# What makes a nanobody suit a Brachyspira DUF1524 domain-containing protein?

Target, DUF1524 domain-containing protein from Brachyspira: MEIKTFSEKKNMNVDNKEQGYKYSRLWLNEYLKTIDEWNIERIEERFNILSERFINIWKYPNIKIDNMINCEIDIFEADDPTGKKLEYIIFNGEKINITDVSKLFSYIVKYYYDLNPNFFFTDEMLNLIKITKNKNELRSEYPIEIDDIYFAENNYSSERKFYLITYIMKKIDMEDELYIKYKD

Binder, a nanobody, as first template: QVQLQESGGGLVQAGGSLRLSCTYSGQIFGILKLGWFRQAPGKERETVATIGFRSGRTQYADAVKGRFTISRDNAKDTVYLEMNSLKPEDTAVYYCASYGLSGPSGFDWNWGQGTQVTVSS

A model of the two together, with the target as the first chain:
């Protein structure tokens, strides 16, 4: 099995690269136990995603991401997003330029799917967010391409998307880690 | 698996201070947050403090706000609980914990062995 490395594309520090590989390989071994079907390209893609995340952990160990939440709104306390555009979010202490609610929803679903797909493949979660191999089963013309096999429904109102995002964050016990900035 | 090893517990007089340490190792790539919990005799384990693994964002139980501080040193893979103005009611076994990928089934807490803190009057 051949796995491409994240650091081959980023000119990373040697120590960070070695640690990133070590931890990504440990995670990948656990991930392979949780899926019924995989191929080498799917494994390589996930290894690259995880390597980037773990190398970044070592990059930011004590950065006080001074959560300068001056104009940002805790998503759990946010007003109805209908008709509003975003400027950015703060997620897990990182500012991310996400400009609309559909992109935010896609980002959160893909982020936690990449960490553990089995979270989404329970009866509870599938009743809330439809995920399927056959995108013809979805109402959206532009479903979320969560990996090379599965698609997620994206045809929800902005208000429903915020509800689903907060549901995910609360169920995973991470509800203090997402803030949004509406575009003025 | 994430391995957790606590140290720094002991006997202290009321009003005193202690600093607990916890090293974490193993499969740390999936940690989303770290925390300290405690269990007094005959009581259920309760949250004391948590810290976001990337964000550094902290949460505290009401009973310890202003007295306890959770912090992390990533160079040493260590999380700390600094306990000041200790009271007899803080007497408990204190557990280091990690939250994140806990095997293939989901997101869950993983626990250390615990360290005893006893606050005498």
């Amino acid at each position: 099995m051949e796995i491409k490395t994240f650091s081959e594309k980023k000119n990373m520090n040697v120590d960070n690269k070695e640690q990133g590989y070590k931890y990504s390989r440990l995670w990948l071994n656990e991930y392979l136990k949780t899926i019924d079907e995989w191929n080498i390209e799917r494994i390589e893609e996930r290894f690259n995603i995880l390597s980037e995340r773990f190398i970044n952990i070592w990059k930011y160990p004590n950065i006080k991401i001074d959560n300068m939440i001056n104009c940002e709104i805790d998503i759990f306390e946010a007003d109805d997003p209908t008709g509003k555009k975003l400027e950015y979010i703060i997620f897990n202490g990182e500012k991310i330029n996400i400009t609309d609610v559909s992109k935010l929803f896609s980002y959160i679903v893909k982020y936690y799917y990449d960490l553990n797909p089995n979270f989404f493949f329970t009866d509870e979660m599938l009743n809330l967010i439809k995920i399927t191999k056959n995108k013809n089963e979805l109402r959206s013309e532009y479903p979320i391409e969560i990996d090379d096999i599965y698609f997620a429904e994206n045809n929800y109102s902005s208000e429903r998307k915020f509800y689903l995002i907060t549901y995910i964050m609360k169920k995973i016990d991470m509800e203090d880690e997402l803030y949004i900035k509406y575009k003025d | 698996q994430v391995q957790l090893q606590e140290s720094g517990g002991g006997l202290v007089q009321a009003g005193g201070s202690l600093r607990l340490s916890c090293t974490y190792s193993g499969q740390i790539f999936g940690i989303l947050k770290l925390g300290w919990f405690r269990q007094a005799p005959g009581k259920e384990r309760e949250t004391v403090a948590t810290i976001g693994f990337r964000s550094g964002r902290t949460q505290y139980a009401d009973a310890v706000k202003g007295r306890f501080t959770i912090s992390r040193d990533n160079a040493k893979d260590t999380v700390y609980l600094e306990m000041n103005s200790l009271k007899p009611e803080d007497t408990a076994v204190y557990y280091c914990a990690s939250y994140g990928l806990s095997g293939p089934s989901g997101f869950d807490w993983n626990w250390g062995q615990g360290t005893q803190v006893t606050v005498s009057s």

Every structure and every binding outcome described here comes from a structure prediction model, not from a laboratory measurement. Residues are numbered sequentially along each chain shown, not by an antibody scheme.

## Step 1: L101→A

Which direction does the affinity for the target move with L101→A, a mutation in the middle of the binder's CDR3?

Prediction: Upward, by a large margin. In the template, L101 lies against the target's W27 and N116. The much smaller A101 keeps only N116, and the binder settles into a shifted pose. There, the binder's L32 gains the target's L115 and its S105 gains N118, while Q27 and F29 let go of the target's L26 and Y23. A plausible reading is that a small side chain here allows the rest of the loop a better fit. L101→A is carried forward into the template.

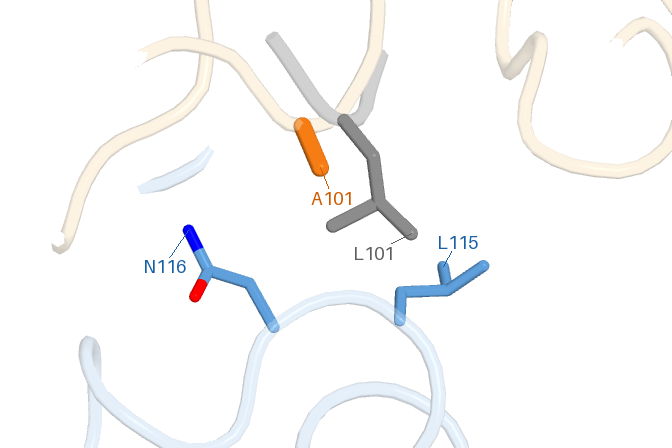
L101→A, with the old side chain in gray, the new one in orange and the target's L115 and N116 in blue; the old binder is laid onto the new pose. Throughout, dashed lines are the polar contacts of just the one model drawn; the description keeps to bonds found in a majority of the models.

## Step 2: A101→F

Does A101→F, at the same CDR3 position, strengthen the binding of the binder to the target?

Prediction: No, binding gets far weaker. F101 recovers the contact with the target's W27 and keeps N116, and the binder's Q27 and F29 regain L26 and Y23. In exchange, the pose shifts again, and the contacts of L32 with L115 and S105 with N118 disappear. More contact at position 101 does not pay here, perhaps because a bulky ring disturbs the rest of the interface. The template keeps A101.

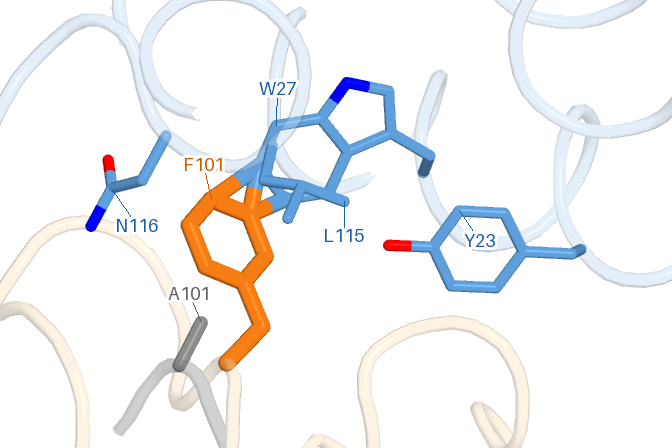
A101→F beside the target's Y23, W27, L115 and N116, with the old binder laid onto the new pose.

## Step 3: F107→L

True or false: F107→L, near the end of CDR3, would boost the binder's affinity for the target.

Prediction: False; affinity goes down, and steeply. F107 is a hub in the template, touching the target's L115, N116, F119 and I172. L107 holds on to I172 alone. The pose shifts, and three other binder residues lose contacts: R57 with D176, A101 with N116 and S105 with N118. Leucine is also hydrophobic, so greasiness alone seems not to be enough; the likely loss is the broad, flat aromatic surface. The template keeps F107.

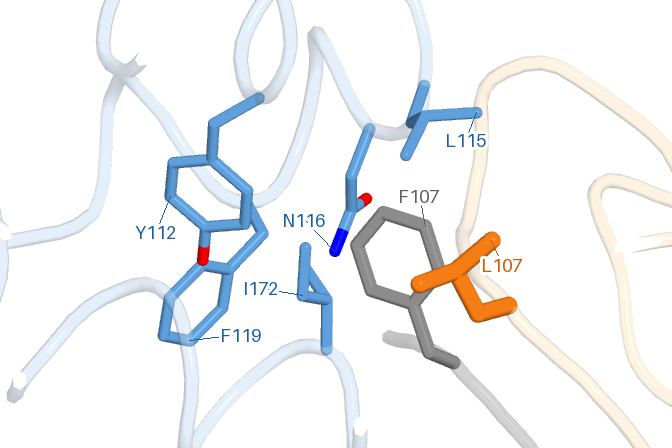
F107→L with the target's Y112, L115, N116, F119 and I172.

## Step 4: L32→F

Which direction does the affinity for the target move with L32→F, in the binder's CDR1?

Prediction: Downward, and far. L32 nestles against two hydrophobic target residues, L115 and M174. With F32, the model cannot settle on a reliable pose, so there are no new contacts to compare. Phenylalanine is hydrophobic too, which makes its larger, more rigid side chain the likelier problem, though this remains a guess. The template keeps L32.

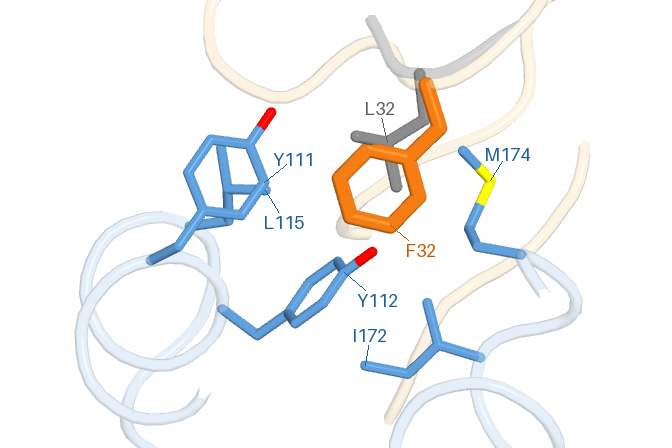
L32→F near the target's Y111, Y112, L115, I172 and M174, with the variant laid onto the earlier design's pose.

## Step 5: S55→G

Does S55→G, in the binder's CDR2, strengthen the binding of the binder to the target?

Prediction: No, binding gets much weaker. S55 packs against the target's N92 and hydrogen-bonds to E177. Glycine has no side chain to do either job. G55 does form a hydrogen bond between its own backbone and that of N92, but the pose shifts and the link to E177 is gone. The lost hydroxyl probably matters, since it gives acidic E177 a polar partner. The template keeps S55.

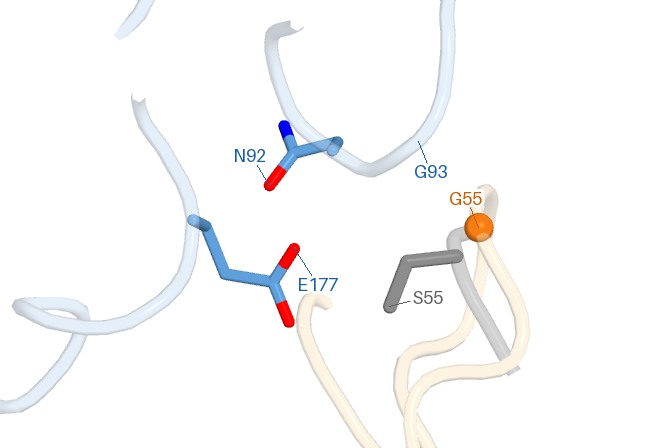
S55→G with the target's N92, G93 and E177.

## Step 6: F29→W

True or false: F29→W, in CDR1, would boost the binder's affinity for the target.

Prediction: False; affinity stays about level. In the current template, F29 has no steady contact with the target. W29 reaches the target's L115 and packs against it, with a shift in the pose. That new hydrophobic contact brings no predicted gain, and the contacts do not show what offsets it. The template keeps F29.

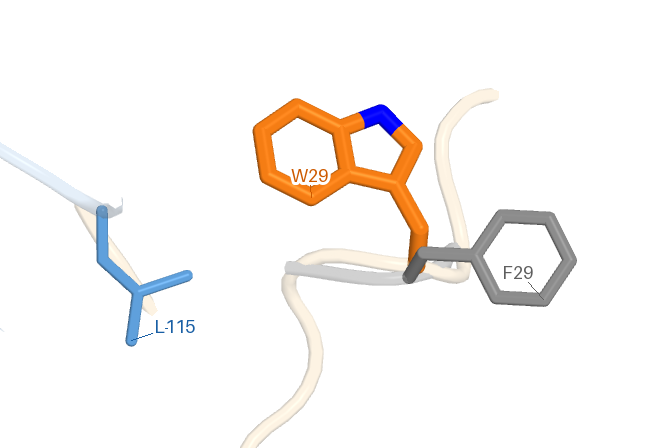
F29→W and the target's L115.

## Step 7: R54→G

Which direction does the affinity for the target move with R54→G, in CDR2?

Prediction: Upward, by a clear step. This is surprising from the contacts alone: R54 packs on the target's N92 and forms a salt bridge with E94, whereas G54 only grazes N92. The pose shifts as well. The listed contacts do not explain the gain; they suggest only that this exposed-looking charge pair is dispensable. R54→G joins L101→A in the template.

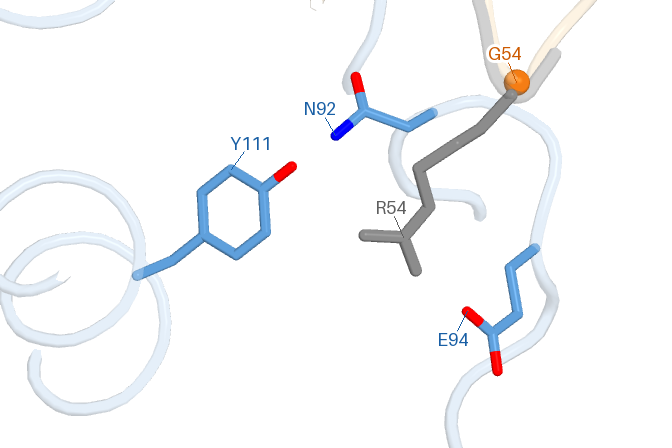
R54→G with the target's N92, E94 and Y111.

## Step 8: G106→S

Does G106→S, next to F107 in CDR3, strengthen the binding of the binder to the target?

Prediction: No, binding stays about the same. G106 uses its backbone to hydrogen-bond to the target's N116, and S106 does exactly that too. Because the bond does not depend on a side chain, a small polar addition can plausibly leave it undisturbed. The template keeps G106.

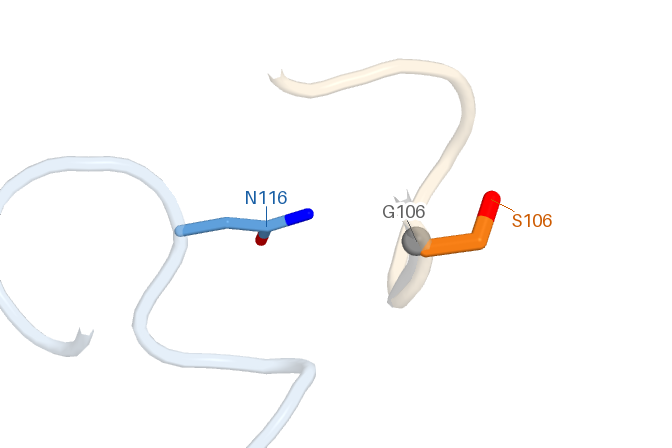
G106→S beside the target's N116.

## Step 9: F29→S

True or false: F29→S, back in CDR1, would boost the binder's affinity for the target.

Prediction: True, affinity goes up, by a clear step. Neither F29 nor S29 makes a steady contact with the target, so the contacts cannot account for the gain. One possibility is that a small polar residue suits a position with no hydrophobic partner better than a large greasy ring does. F29→S is carried forward, and the template now holds L101→A, R54→G and F29→S.

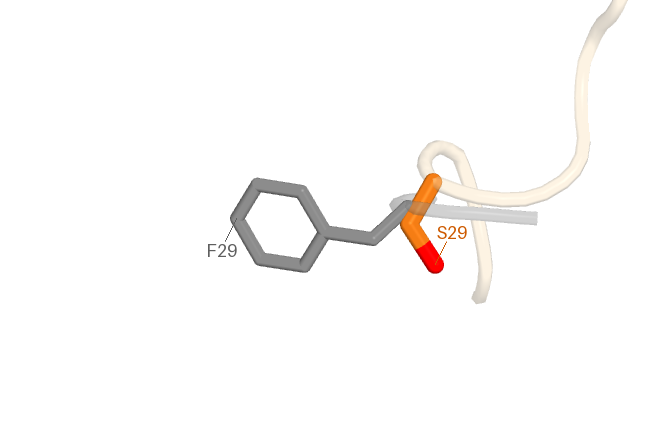
F29→S, with no target residue close enough to be drawn.

## Step 10: R57→G

Which direction does the affinity for the target move with R57→G, in CDR2?

Prediction: Downward, by a clear step. The side chain of R57 hydrogen-bonds to the backbone of the target's D176 and packs along the ring of Y179. G57 has no steady contact with the target. Here the contacts and the outcome agree: removing a long, polar side chain that is in use probably costs binding. The template keeps R57.

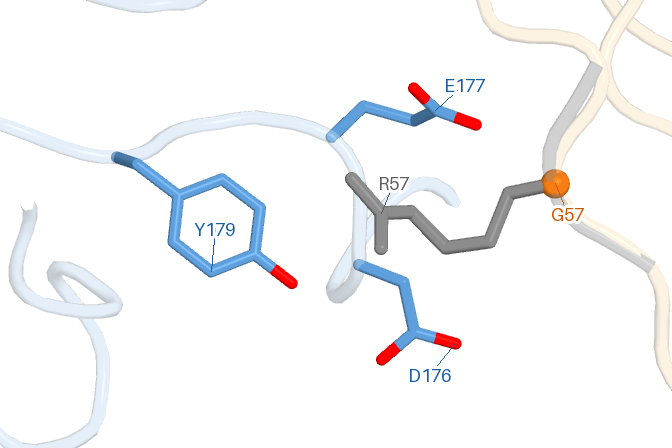
R57→G with the target's D176, E177 and Y179.

## Step 11: Y99→K

Does Y99→K, early in CDR3, strengthen the binding of the binder to the target?

Prediction: No, binding gets weaker. Y99 hydrogen-bonds to the backbone of the target's I172 and packs on I172 and M174. K99 keeps that hydrogen bond but packs on D173 instead. Nearby, the binder's K33 moves its salt bridge from D173 to D176, and F107 gains contact with Y112. The weaker result may reflect the loss of aromatic packing on two hydrophobic residues, which the added charge does not make up for. The template keeps Y99.

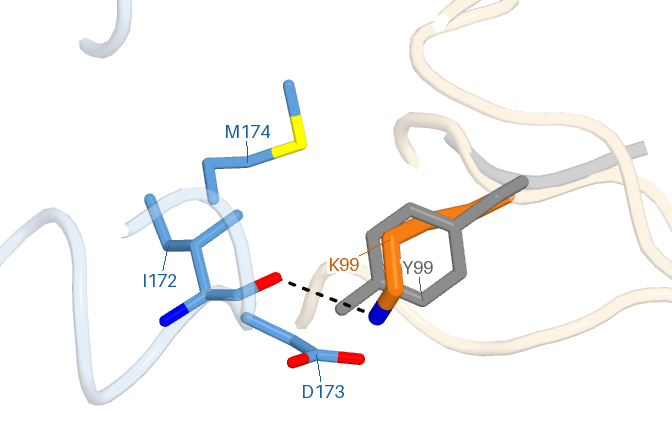
Y99→K with the target's I172, D173 and M174.

## Step 12: F107→Y

True or false: F107→Y, in CDR3, would boost the binder's affinity for the target.

Prediction: False; affinity goes down, by a large margin. The binder adopts a different pose. F107's contacts with the target's L115, N116, F119 and I172 are replaced by packing on I90 and G93, plus a backbone-to-backbone hydrogen bond with G93. Tyrosine keeps the aromatic ring and adds a hydroxyl, so that extra polar group is probably unwelcome in the mostly hydrophobic site. The template keeps F107.

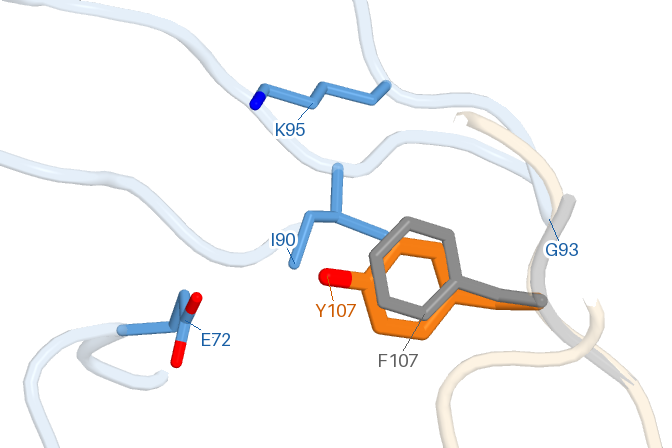
F107→Y with the target's E72, I90, G93 and K95, the old binder laid onto the new pose.

## Step 13: A101→Y

Which direction does the affinity for the target move with A101→Y, in CDR3?

Prediction: Downward, and far. A101 packs on the target's N116, and so does Y101, with no other change in contacts to point to. The contact record therefore leaves the size of the drop unexplained. Bulk is a reasonable suspect, since F101 also fares far worse than alanine. The template keeps A101.

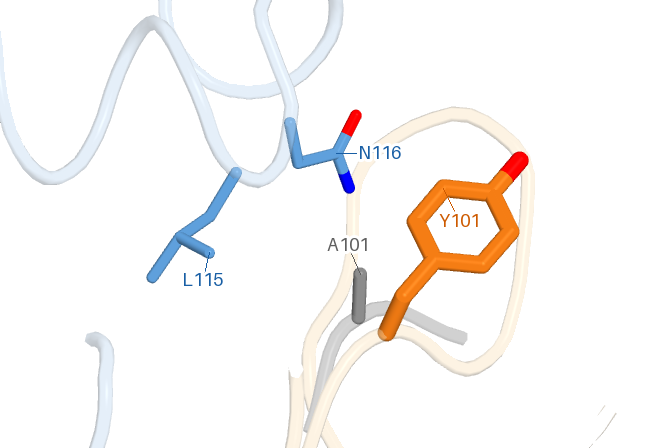
A101→Y with the target's L115 and N116.

## Step 14: A101→L

Does A101→L, which restores the first binder's residue in the current template, strengthen the binding of the binder to the target?

Prediction: No, binding gets far weaker. L101 still packs on the target's N116, but the pose shifts and the binder's S105 loses its contact with N118. Leucine, phenylalanine and tyrosine all do far worse than alanine here, which again points to size as the likely problem. The template keeps A101.

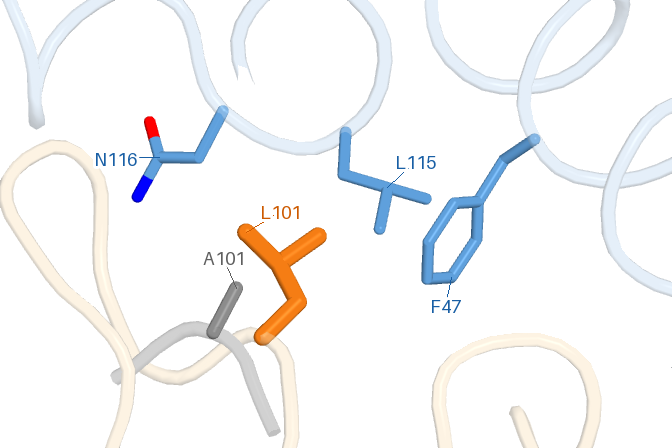
A101→L with the target's F47, L115 and N116, the old binder laid onto the new pose.

## Step 15: F107→L

True or false: F107→L, tried again now that the template also carries R54→G and F29→S, would boost the binder's affinity for the target.

Prediction: False; affinity goes down, again by a large margin. L107 keeps the target's N116 and I172 but loses L115 and F119. The binder's A101 and S105 lose their packing on N116 and N118, and the backbone hydrogen bond from G106 to N116 goes too. As before, leucine probably offers too little surface to replace the ring. The template keeps F107.

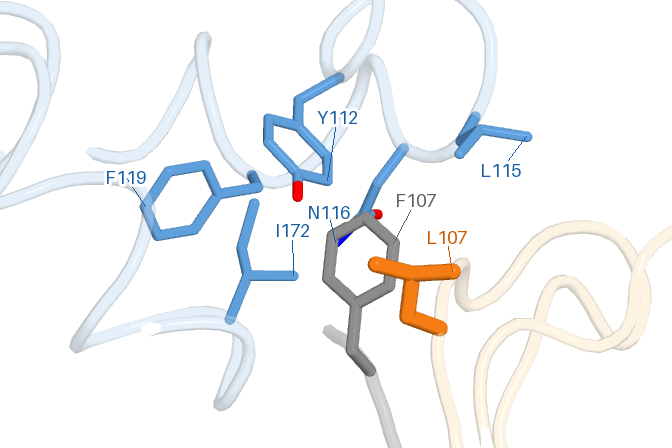
F107→L in the later template, with the target's Y112, L115, N116, F119 and I172.

## Step 16: G30→W

Which direction does the affinity for the target move with G30→W, in CDR1?

Prediction: Downward, by a clear step. G30 merely grazes the target's L115, while W30 packs on it properly. The added contact would suggest a gain, so the contacts do not explain the drop; a large side chain may carry a cost here that they do not show. The template keeps G30.

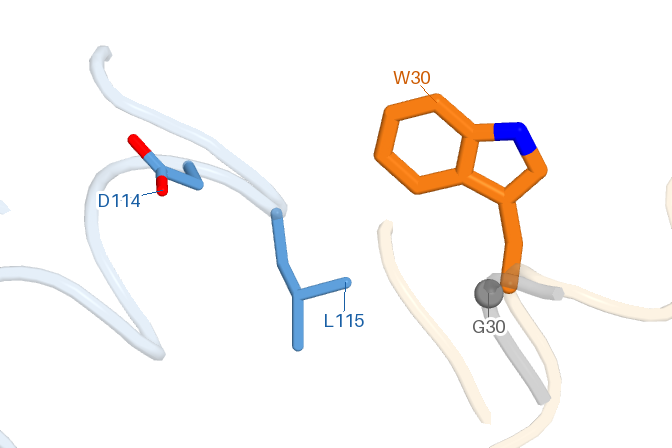
G30→W with the target's D114 and L115.

## The final design

The best design is the template carrying L101→A, R54→G and F29→S, with a predicted affinity far above that of the first binder.

Final binder: QVQLQESGGGLVQAGGSLRLSCTYSGQISGILKLGWFRQAPGKERETVATIGFGSGRTQYADAVKGRFTISRDNAKDTVYLEMNSLKPEDTAVYYCASYGASGPSGFDWNWGQGTQVTVSS

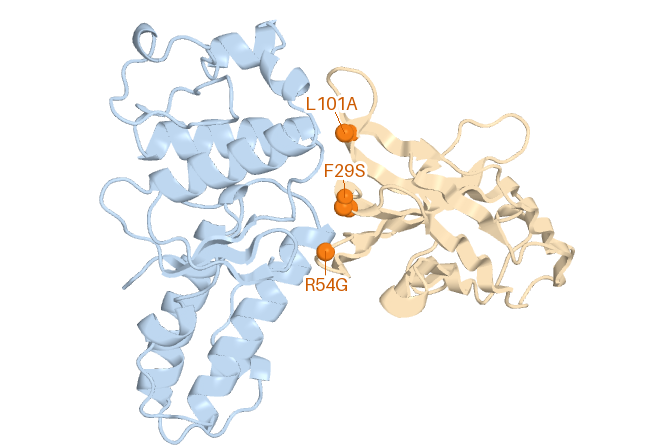
The whole final complex, with the target in pale blue, the binder in pale orange and the side chains that differ from the start as orange spheres.

## What this target wants from a binder

The predictions favor a CDR3 anchored by phenylalanine at position 107, set among the target's L115, N116, F119 and I172. Leucine and tyrosine both fall far short there, so the site seems to want an aromatic ring without a hydroxyl. Tyrosine at 99 is favored over lysine, pairing a hydrogen bond to the backbone of I172 with packing on I172 and M174. Position 101, beside N116, wants a small residue: alanine outdoes leucine, phenylalanine and tyrosine by a wide margin.

In CDR1, leucine at 32 suits the hydrophobic patch of Y111, L115 and M174, and phenylalanine does not. K33 pairs with acidic D173, a sensible match of charges, though no mutation tests it. In CDR2, S55 serves N92 and E177, and R57 serves D176 and Y179; glycine is worse at both.

The predictions advise against adding bulk merely to gain a contact: tryptophan at 29 brings no benefit, and at 30 it does harm. They also warn against assuming that every charge pair helps, since glycine at 54 beats the arginine that reaches E94. Serine at 29 is favored as well, but for neither 29 nor 54 do the contacts reveal why.